# Reading a minibinder interface through side-chain swaps

The starting design was a helical minibinder of 63 residues, modelled against an Immunity 53 family protein from Terriglobia.

Target sequence: MPPIEFLQSWYLAQCDGEWEHALGVTIETLDNPGWMVTIDLAGTPLEDHPMPPVRRELSPNDWLVCGVDHNRFRGQGDGQKLGEIIDIFQKWAAAKPGSRRSPR

Starting binder: WSDEEYERYKQEQAREFERLMKELREEGEEELVELYEFYFERAKLSQMRRFVEELEEILEELR

Computed backbone of the complex, before any changes:
Amino acid sequence: MPPIEFLQSWYLAQCDGEWEHALGVTIETLDNPGWMVTIDLAGTPLEDHPMPPVRRELSPNDWLVCGVDHNRFRGQGDGQKLGEIIDIFQKWAAAKPGSRRSPR
Amino acid sequence: WSDEEYERYKQEQAREFERLMKELREEGEEELVELYEFYFERAKLSQMRRFVEELEEILEELR
Repeated sequence: MPPIEFLQSWYLAQCDGEWEHALGVTIETLDNPGWMVTIDLAGTPLEDHPMPPVRRELSPNDWLVCGVDHNRFRGQGDGQKLGEIIDIFQKWAAAKPGSRRSPR
Repeated sequence: WSDEEYERYKQEQAREFERLMKELREEGEEELVELYEFYFERAKLSQMRRFVEELEEILEELR
């Protein structure tokens, strides 16, 4: 699934008339050209689910940081990394250990 | 905001950030320190303020 389509579907799945009023997804730009994606995890199936940090700093124009802390996914990357930030979220969300997913 | 007021407020956020990073290291939260150092480095002023507020809340929970 394309990262943006996954994020859209994941977001809608969290909307229950309560979560989306105080929490959500934020995509914004940085002072040094780049992106920041913030996804609130409290009250979602990903609450308290750990993620190993992803850090790559190859050059001023090729860098990416993603992490989860205090029920918040946050990814930052250079101007070409928005799709990859969301892809990292998608892969982590799909692979969570001990997921209580419904049967197919 | 004048350019001088903007830069002064930015410097204040940077100083507060460094204080909070020191406290976080003292709590043994080295992974969180590494993440927030990356976040803060490229942040706009409004984002810097947000990170300072987040760190204050985190430290309050640790205590």

The binder laid its second and third helices, and the loop joining them, across the target's strands and neighboring loops. This surface mixed nonpolar residues, such as the target's Met36 and Val65, with charged ones, including Glu28, Arg55, Glu57, Arg72 and Arg74.

All structures and binding effects described here were computed, not measured. Each mutant was made from the best design so far and compared with it.

## Glutamine 47 to asparagine

In the third helix, the binder's Gln47 hydrogen-bonded to the target's Glu28 and Thr29 backbone and rested against Met36. With asparagine, the predicted effect was strongly negative. The model could not place the binder reliably, perhaps because the shorter amide could not reach both partners.

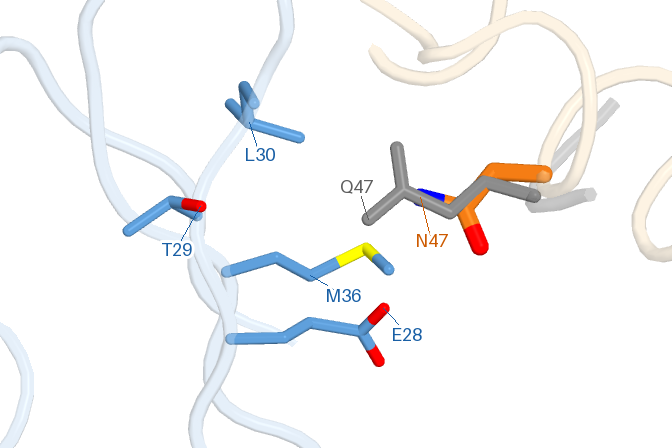
Glutamine 47 to asparagine, with the old side chain gray, the new one orange, and target Glu28, Thr29, Leu30 and Met36 blue. In every panel, a dashed line is a polar contact in that particular model; the text goes by what most predictions agree on, which may be fewer bonds.

## Alanine 43 to lysine, arginine 50 to phenylalanine

The binder's loop residue Ala43 grazed target Asp31, while Arg50 formed a salt bridge with target Glu28 and lay near the like-charged Arg74. This mutant was a poorer predicted binder. Lys43 only brushed the target, Phe50 found no lasting partner, and contacts along the second helix shifted. Losing the salt bridge may have contributed.

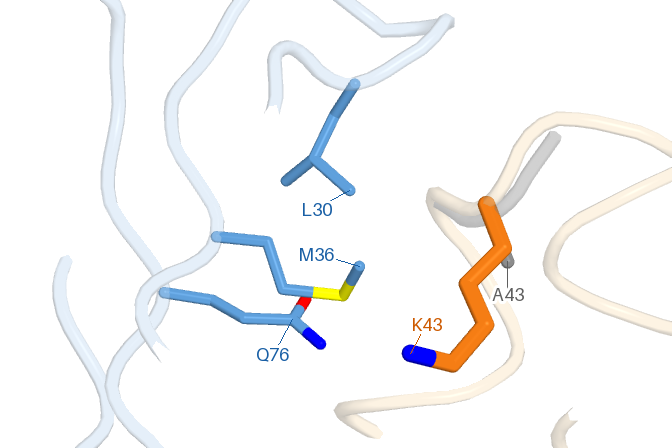
Alanine 43 to lysine, beside target Leu30, Met36 and Gln76.

## Lysine 44 to alanine

From the same loop, Lys44 hydrogen-bonded to target Thr29 and lay against Leu30 and Asp31. The alanine mutant was expected to be a weaker binder. Its placement was uncertain, and a methyl group presumably could supply neither the bond nor the reach.

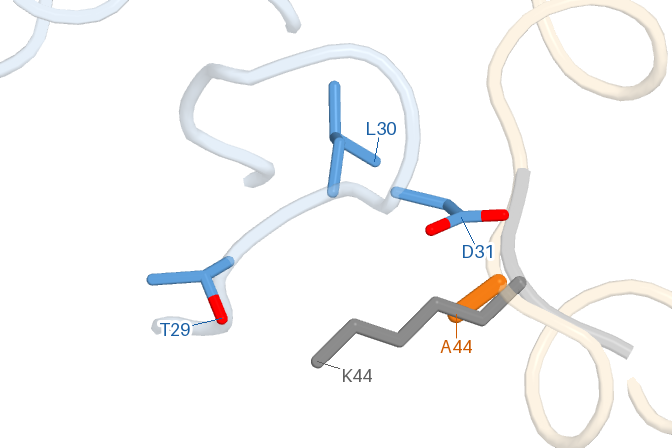
Lysine 44 to alanine, near target Thr29, Leu30 and Asp31.

## Glutamate 27 to lysine, phenylalanine 38 to isoleucine

Glu27, in the binder's first helix, had no regular partner, while Phe38, in the second, covered target Arg55, Glu57 and Val65. The predicted effect was positive, and both swaps were kept.

Lys27 stayed off the interface, and Ile38 touched only Val65. The binder's Glu41 no longer sat near target Glu57, though its Arg42 lost contact with target Asn32. Less bulk and less repulsion may have helped, but neither swap was tested alone.

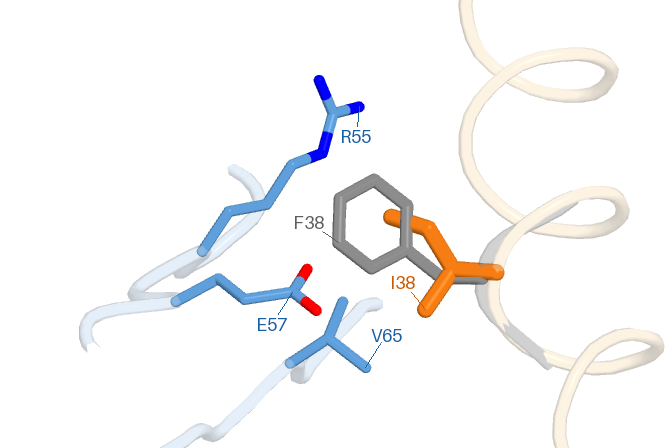
Phenylalanine 38 to isoleucine, facing target Arg55, Glu57 and Val65.

## Glutamate 61 to arginine

Near the binder's C-terminus, Glu61 touched and hydrogen-bonded to target His70. Arginine left predicted binding essentially unchanged, so glutamate stayed. Arg61 made no lasting contact, suggesting that this hydrogen bond was worth little.

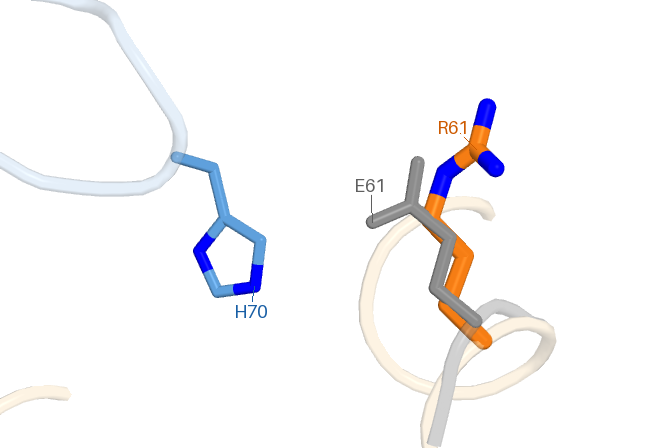
Glutamate 61 to arginine, near target His70.

## Arginine 42 to tryptophan, lysine 44 to arginine

The binder's Arg42 formed a salt bridge with target Glu57, leaned on Trp63 and bonded to Asp31 backbone to backbone. Lys44 held target Thr29, Leu30 and Asp31. Swapping both gave a much poorer predicted binder, with no dependable docking position. Tryptophan cannot form the salt bridge, and both replacements may have crowded the loop.

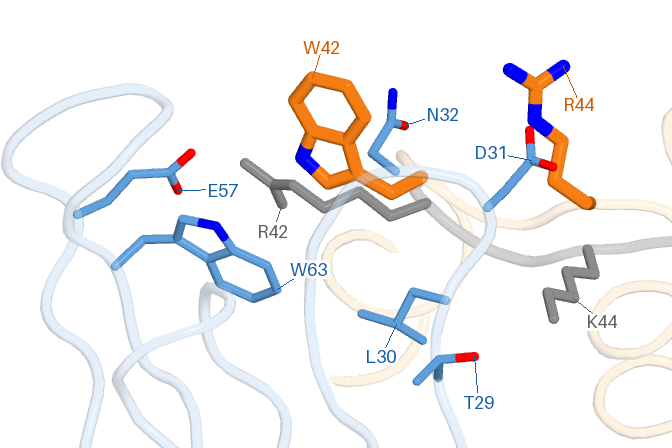
Arginine 42 to tryptophan and lysine 44 to arginine, overlaid on the earlier pose near target Thr29, Asp31, Glu57 and Trp63.

## Glutamate 30 to isoleucine, glutamate 61 to methionine

Glu30, early in the binder's second helix, had no stable target contact, and Glu61 still bonded to target His70. The mutant was expected to be a stronger binder and became the best design so far.

Ile30 remained unengaged, Met61 rested on His70, and the binder's Tyr39 regained contact with target Val65. Methionine may suit the histidine ring, or shedding negative charge may have helped; the contacts did not settle it.

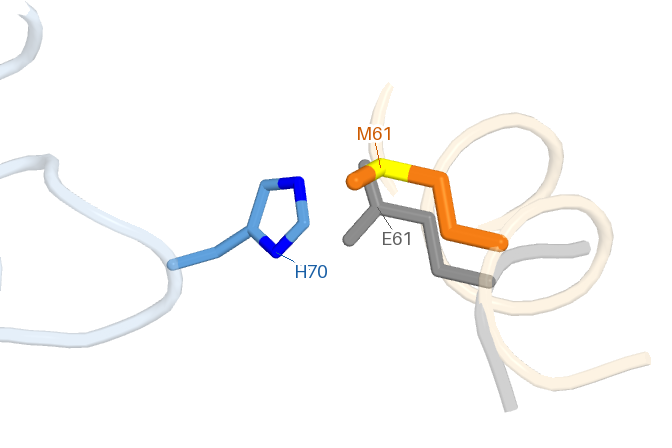
Glutamate 61 to methionine, beside target His70.

## Arginine 42 to lysine, glutamate 54 to lysine

The binder's Arg42 paired with target Glu57, and Glu54, in the third helix, formed salt bridges with target Arg72 and Arg74. With lysine at both, the predicted effect was sharply negative and the binding mode unresolved. Positive charge facing those arginines was a likely cause, although Lys42 may also have been an inadequate substitute.

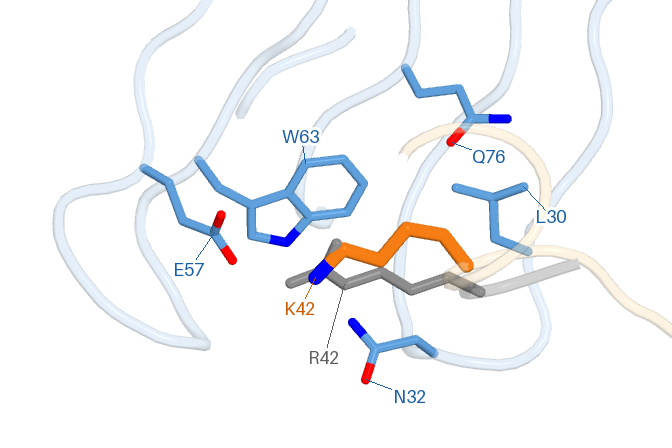
Arginine 42 to lysine, near target Asn32, Glu57 and Trp63.

## Isoleucine 38 to serine

The binder's Ile38 touched only target Val65. Serine made a better predicted binder and was carried forward. It kept that contact and added a hydrogen bond to target Arg55. A small hydroxyl side chain probably suited this partly charged patch better than a hydrocarbon did.

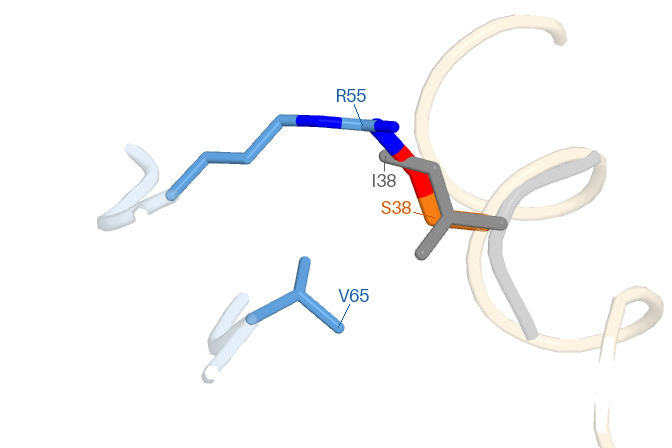
Isoleucine 38 to serine, with target Arg55 and Val65.

## Glutamate 34 to aspartate, glutamate 54 to serine

By now the binder's Glu34 only skimmed target Arg55, while Glu54 still bridged Arg72 and Arg74. This mutant was expected to be a far weaker binder. Asp34 bonded to Arg55 through its backbone and the binder's Tyr36 gained bonds to target Asp69 and Arg74, but Ser54 hardly reached the arginines. The lost salt bridges probably outweighed the gains.

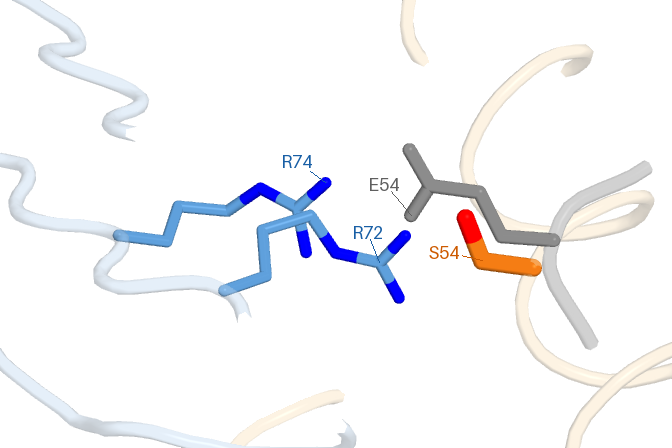
Glutamate 54 to serine, opposite target Arg72 and Arg74.

## Leucine 35 to asparagine, glutamate 60 to lysine

The binder's Leu35 lay over Gly67 in a target strand, and Glu60 had no regular partner. The predicted effect was strongly negative, and no trustworthy complex emerged. Glycine leaves room for a nonpolar side chain to lie against the sheet, where a polar amide may have been costly to bury.

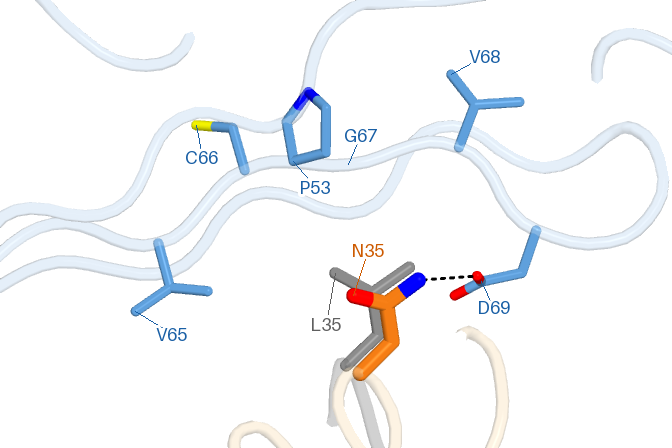
Leucine 35 to asparagine, near target Val65, Gly67 and Asp69.

## Serine 38 to isoleucine, glutamate 60 to lysine

The binder's Ser38 bonded to target Arg55 and touched Val65, while Glu60 was unengaged. The result was a poorer predicted binder. Ile38 touched both target residues without the hydrogen bond, and Lys60 found no partner. Undoing the earlier serine swap was the likely explanation.

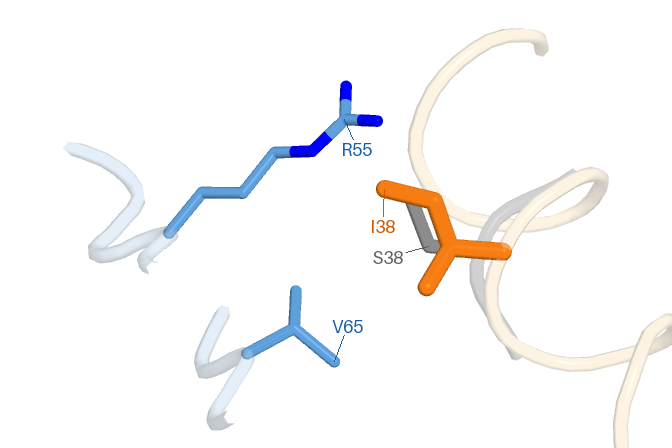
Serine 38 to isoleucine, against target Arg55 and Val65.

## Leucine 35 to threonine, glutamine 47 to arginine

These swaps replaced the binder's leucine over target Gly67 and its glutamine bonded to target Glu28 and Thr29. Predicted binding was much weaker, with no reliable fit. Threonine may have been too small and polar, or arginine too long; the pair could not distinguish these.

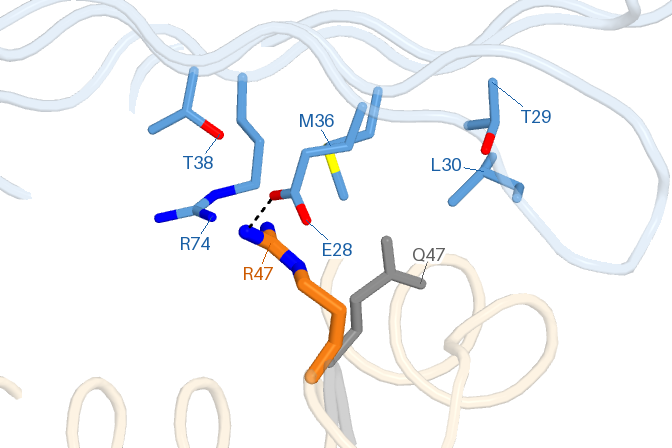
Glutamine 47 to arginine, near target Glu28, Thr29, Met36 and Arg74.

## Serine 38 to isoleucine, methionine 61 to arginine

The binder's Ser38 held target Arg55 and Val65, while Met61 now only grazed His70. The predicted effect was negative. Ile38 again touched without hydrogen-bonding and Arg61 had no lasting contact, though the binder's Tyr36 gained a bond to target Arg74. The earlier comparisons pointed to losing serine as the more probable cause.

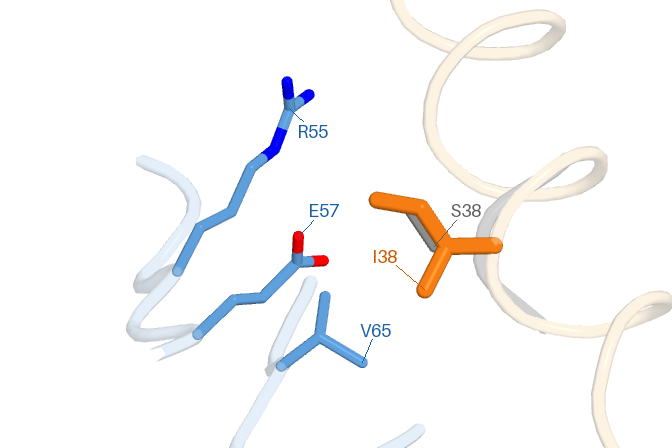
Serine 38 to isoleucine, near target Arg55, Glu57 and Val65.

## Leucine 35 to asparagine

Here the binder's leucine over target Gly67 was changed alone. The mutant was a far poorer predicted binder and could not be docked with confidence. This swap thus sufficed without Lys60, supporting the inference that the site needed nonpolar packing.

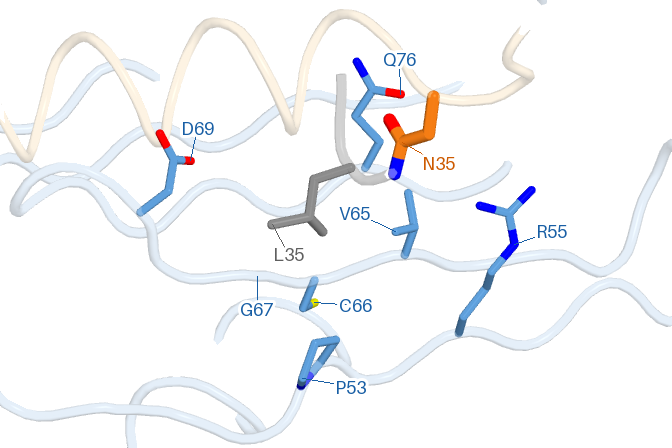
Leucine 35 to asparagine, overlaid on the earlier pose near target Val65, Gly67 and Asp69.

## Glutamate 34 to tyrosine, tyrosine 36 to lysine

The binder's Glu34 lightly touched target Arg55, and Tyr36 hydrogen-bonded to target Arg72. A much weaker binder was expected from this pair, and its position was uncertain. Lys36 may have been repelled by the nearby arginines, or Tyr34 may have been too bulky.

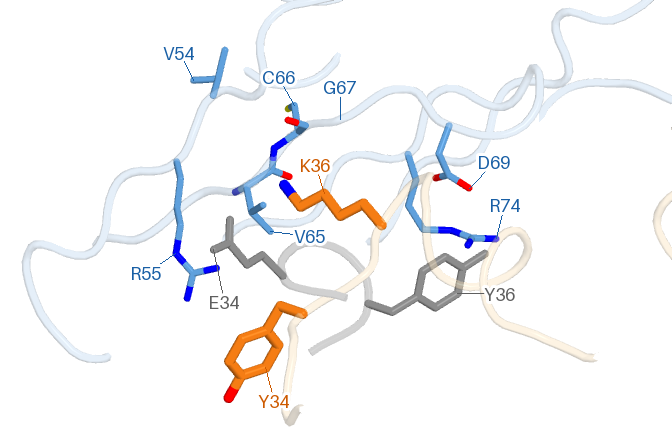
Glutamate 34 to tyrosine and tyrosine 36 to lysine, overlaid on the earlier pose near target Arg55, Asp69 and Arg74.

## Tyrosine 39 to lysine, glutamine 47 to arginine

The binder's Tyr39 lay on target Val65, Arg74 and Gln76, hydrogen-bonding to the latter two, while Gln47 held target Glu28 and Thr29. The predicted effect was severely negative, leaving no credible pose. Both swaps removed well-connected residues and may have brought unwelcome positive charge near target Arg74.

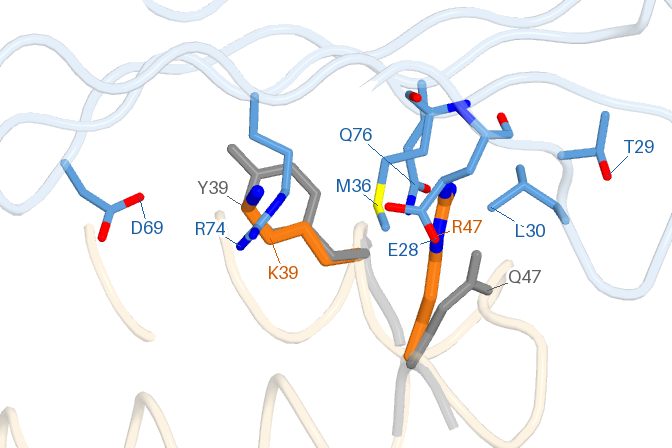
Tyrosine 39 to lysine and glutamine 47 to arginine, overlaid on the earlier pose near target Glu28, Arg74 and Gln76.

## Leucine 32 to proline

In the binder's second helix, Leu32 rested against target Asp69. Proline made a much poorer predicted binder, which the model could not position securely. Lacking a backbone amide hydrogen, it may have distorted the helix as well as removing leucine's contact.

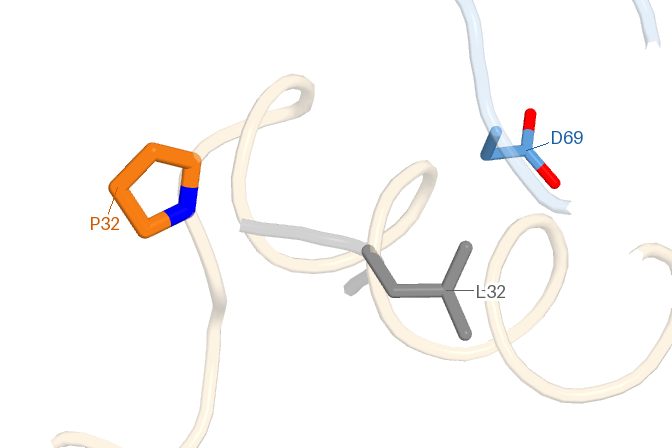
Leucine 32 to proline, overlaid on the earlier pose beside target Asp69.

## Tyrosine 39 to leucine, phenylalanine 51 to proline

The binder's Tyr39 spanned target Val65, Arg74 and Gln76, and Phe51 lay against Met36 and Arg74. This mutant was expected to bind far more weakly, and its docking was unreliable. Losing both rings, or putting proline midway along the third helix, could have been responsible.

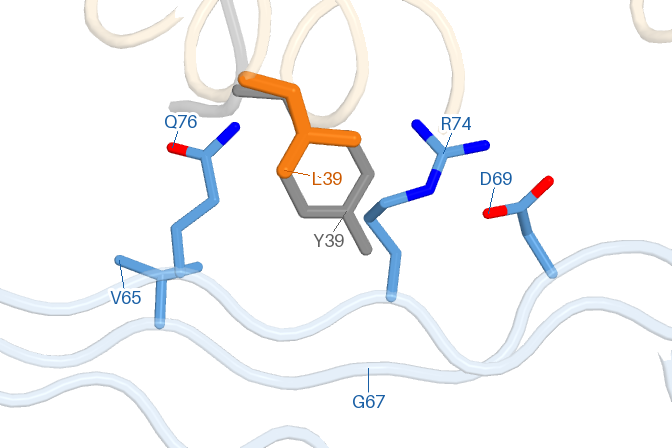
Tyrosine 39 to leucine, near target Val65, Arg74 and Gln76.

## The final design and what this target wants

The best design overall was the one obtained with isoleucine 38 to serine. It differed from the start by Lys27, Ile30, Ser38 and Met61, and was a much better predicted binder with a confidently modelled interface.

Final binder: WSDEEYERYKQEQAREFERLMKELREKGEIELVELYESYFERAKLSQMRRFVEELEEILEMLR

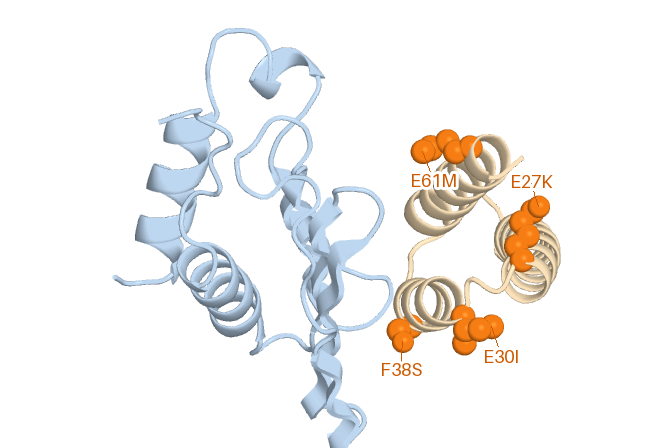
The final complex, with the target pale blue, the binder pale orange and side chains that differ from the start as orange spheres.

Single swaps gave the clearest guidance. The predictions favored the binder's nonpolar Leu35 over target Gly67, a small polar Ser38 beside target Arg55, the long Lys44 along target Thr29 to Asp31, and Gln47 reaching target Glu28 and Thr29. They also preferred leucine to proline at binder position 32.

Paired swaps suggested, less directly, keeping complementary charges: the binder's Arg42 with target Glu57, Arg50 with target Glu28, and Glu54 with target Arg72 and Arg74. They likewise favored retaining the binder's aromatic Tyr36, Tyr39 and Phe51 around those arginines. Binder position 61 appeared more tolerant.

The predictions argued against shortening the binder's side chains at 44 and 47, polar residues at 35, hydrophobic bulk at 38, added positive charge facing the target's arginines, and proline within the contacting helices.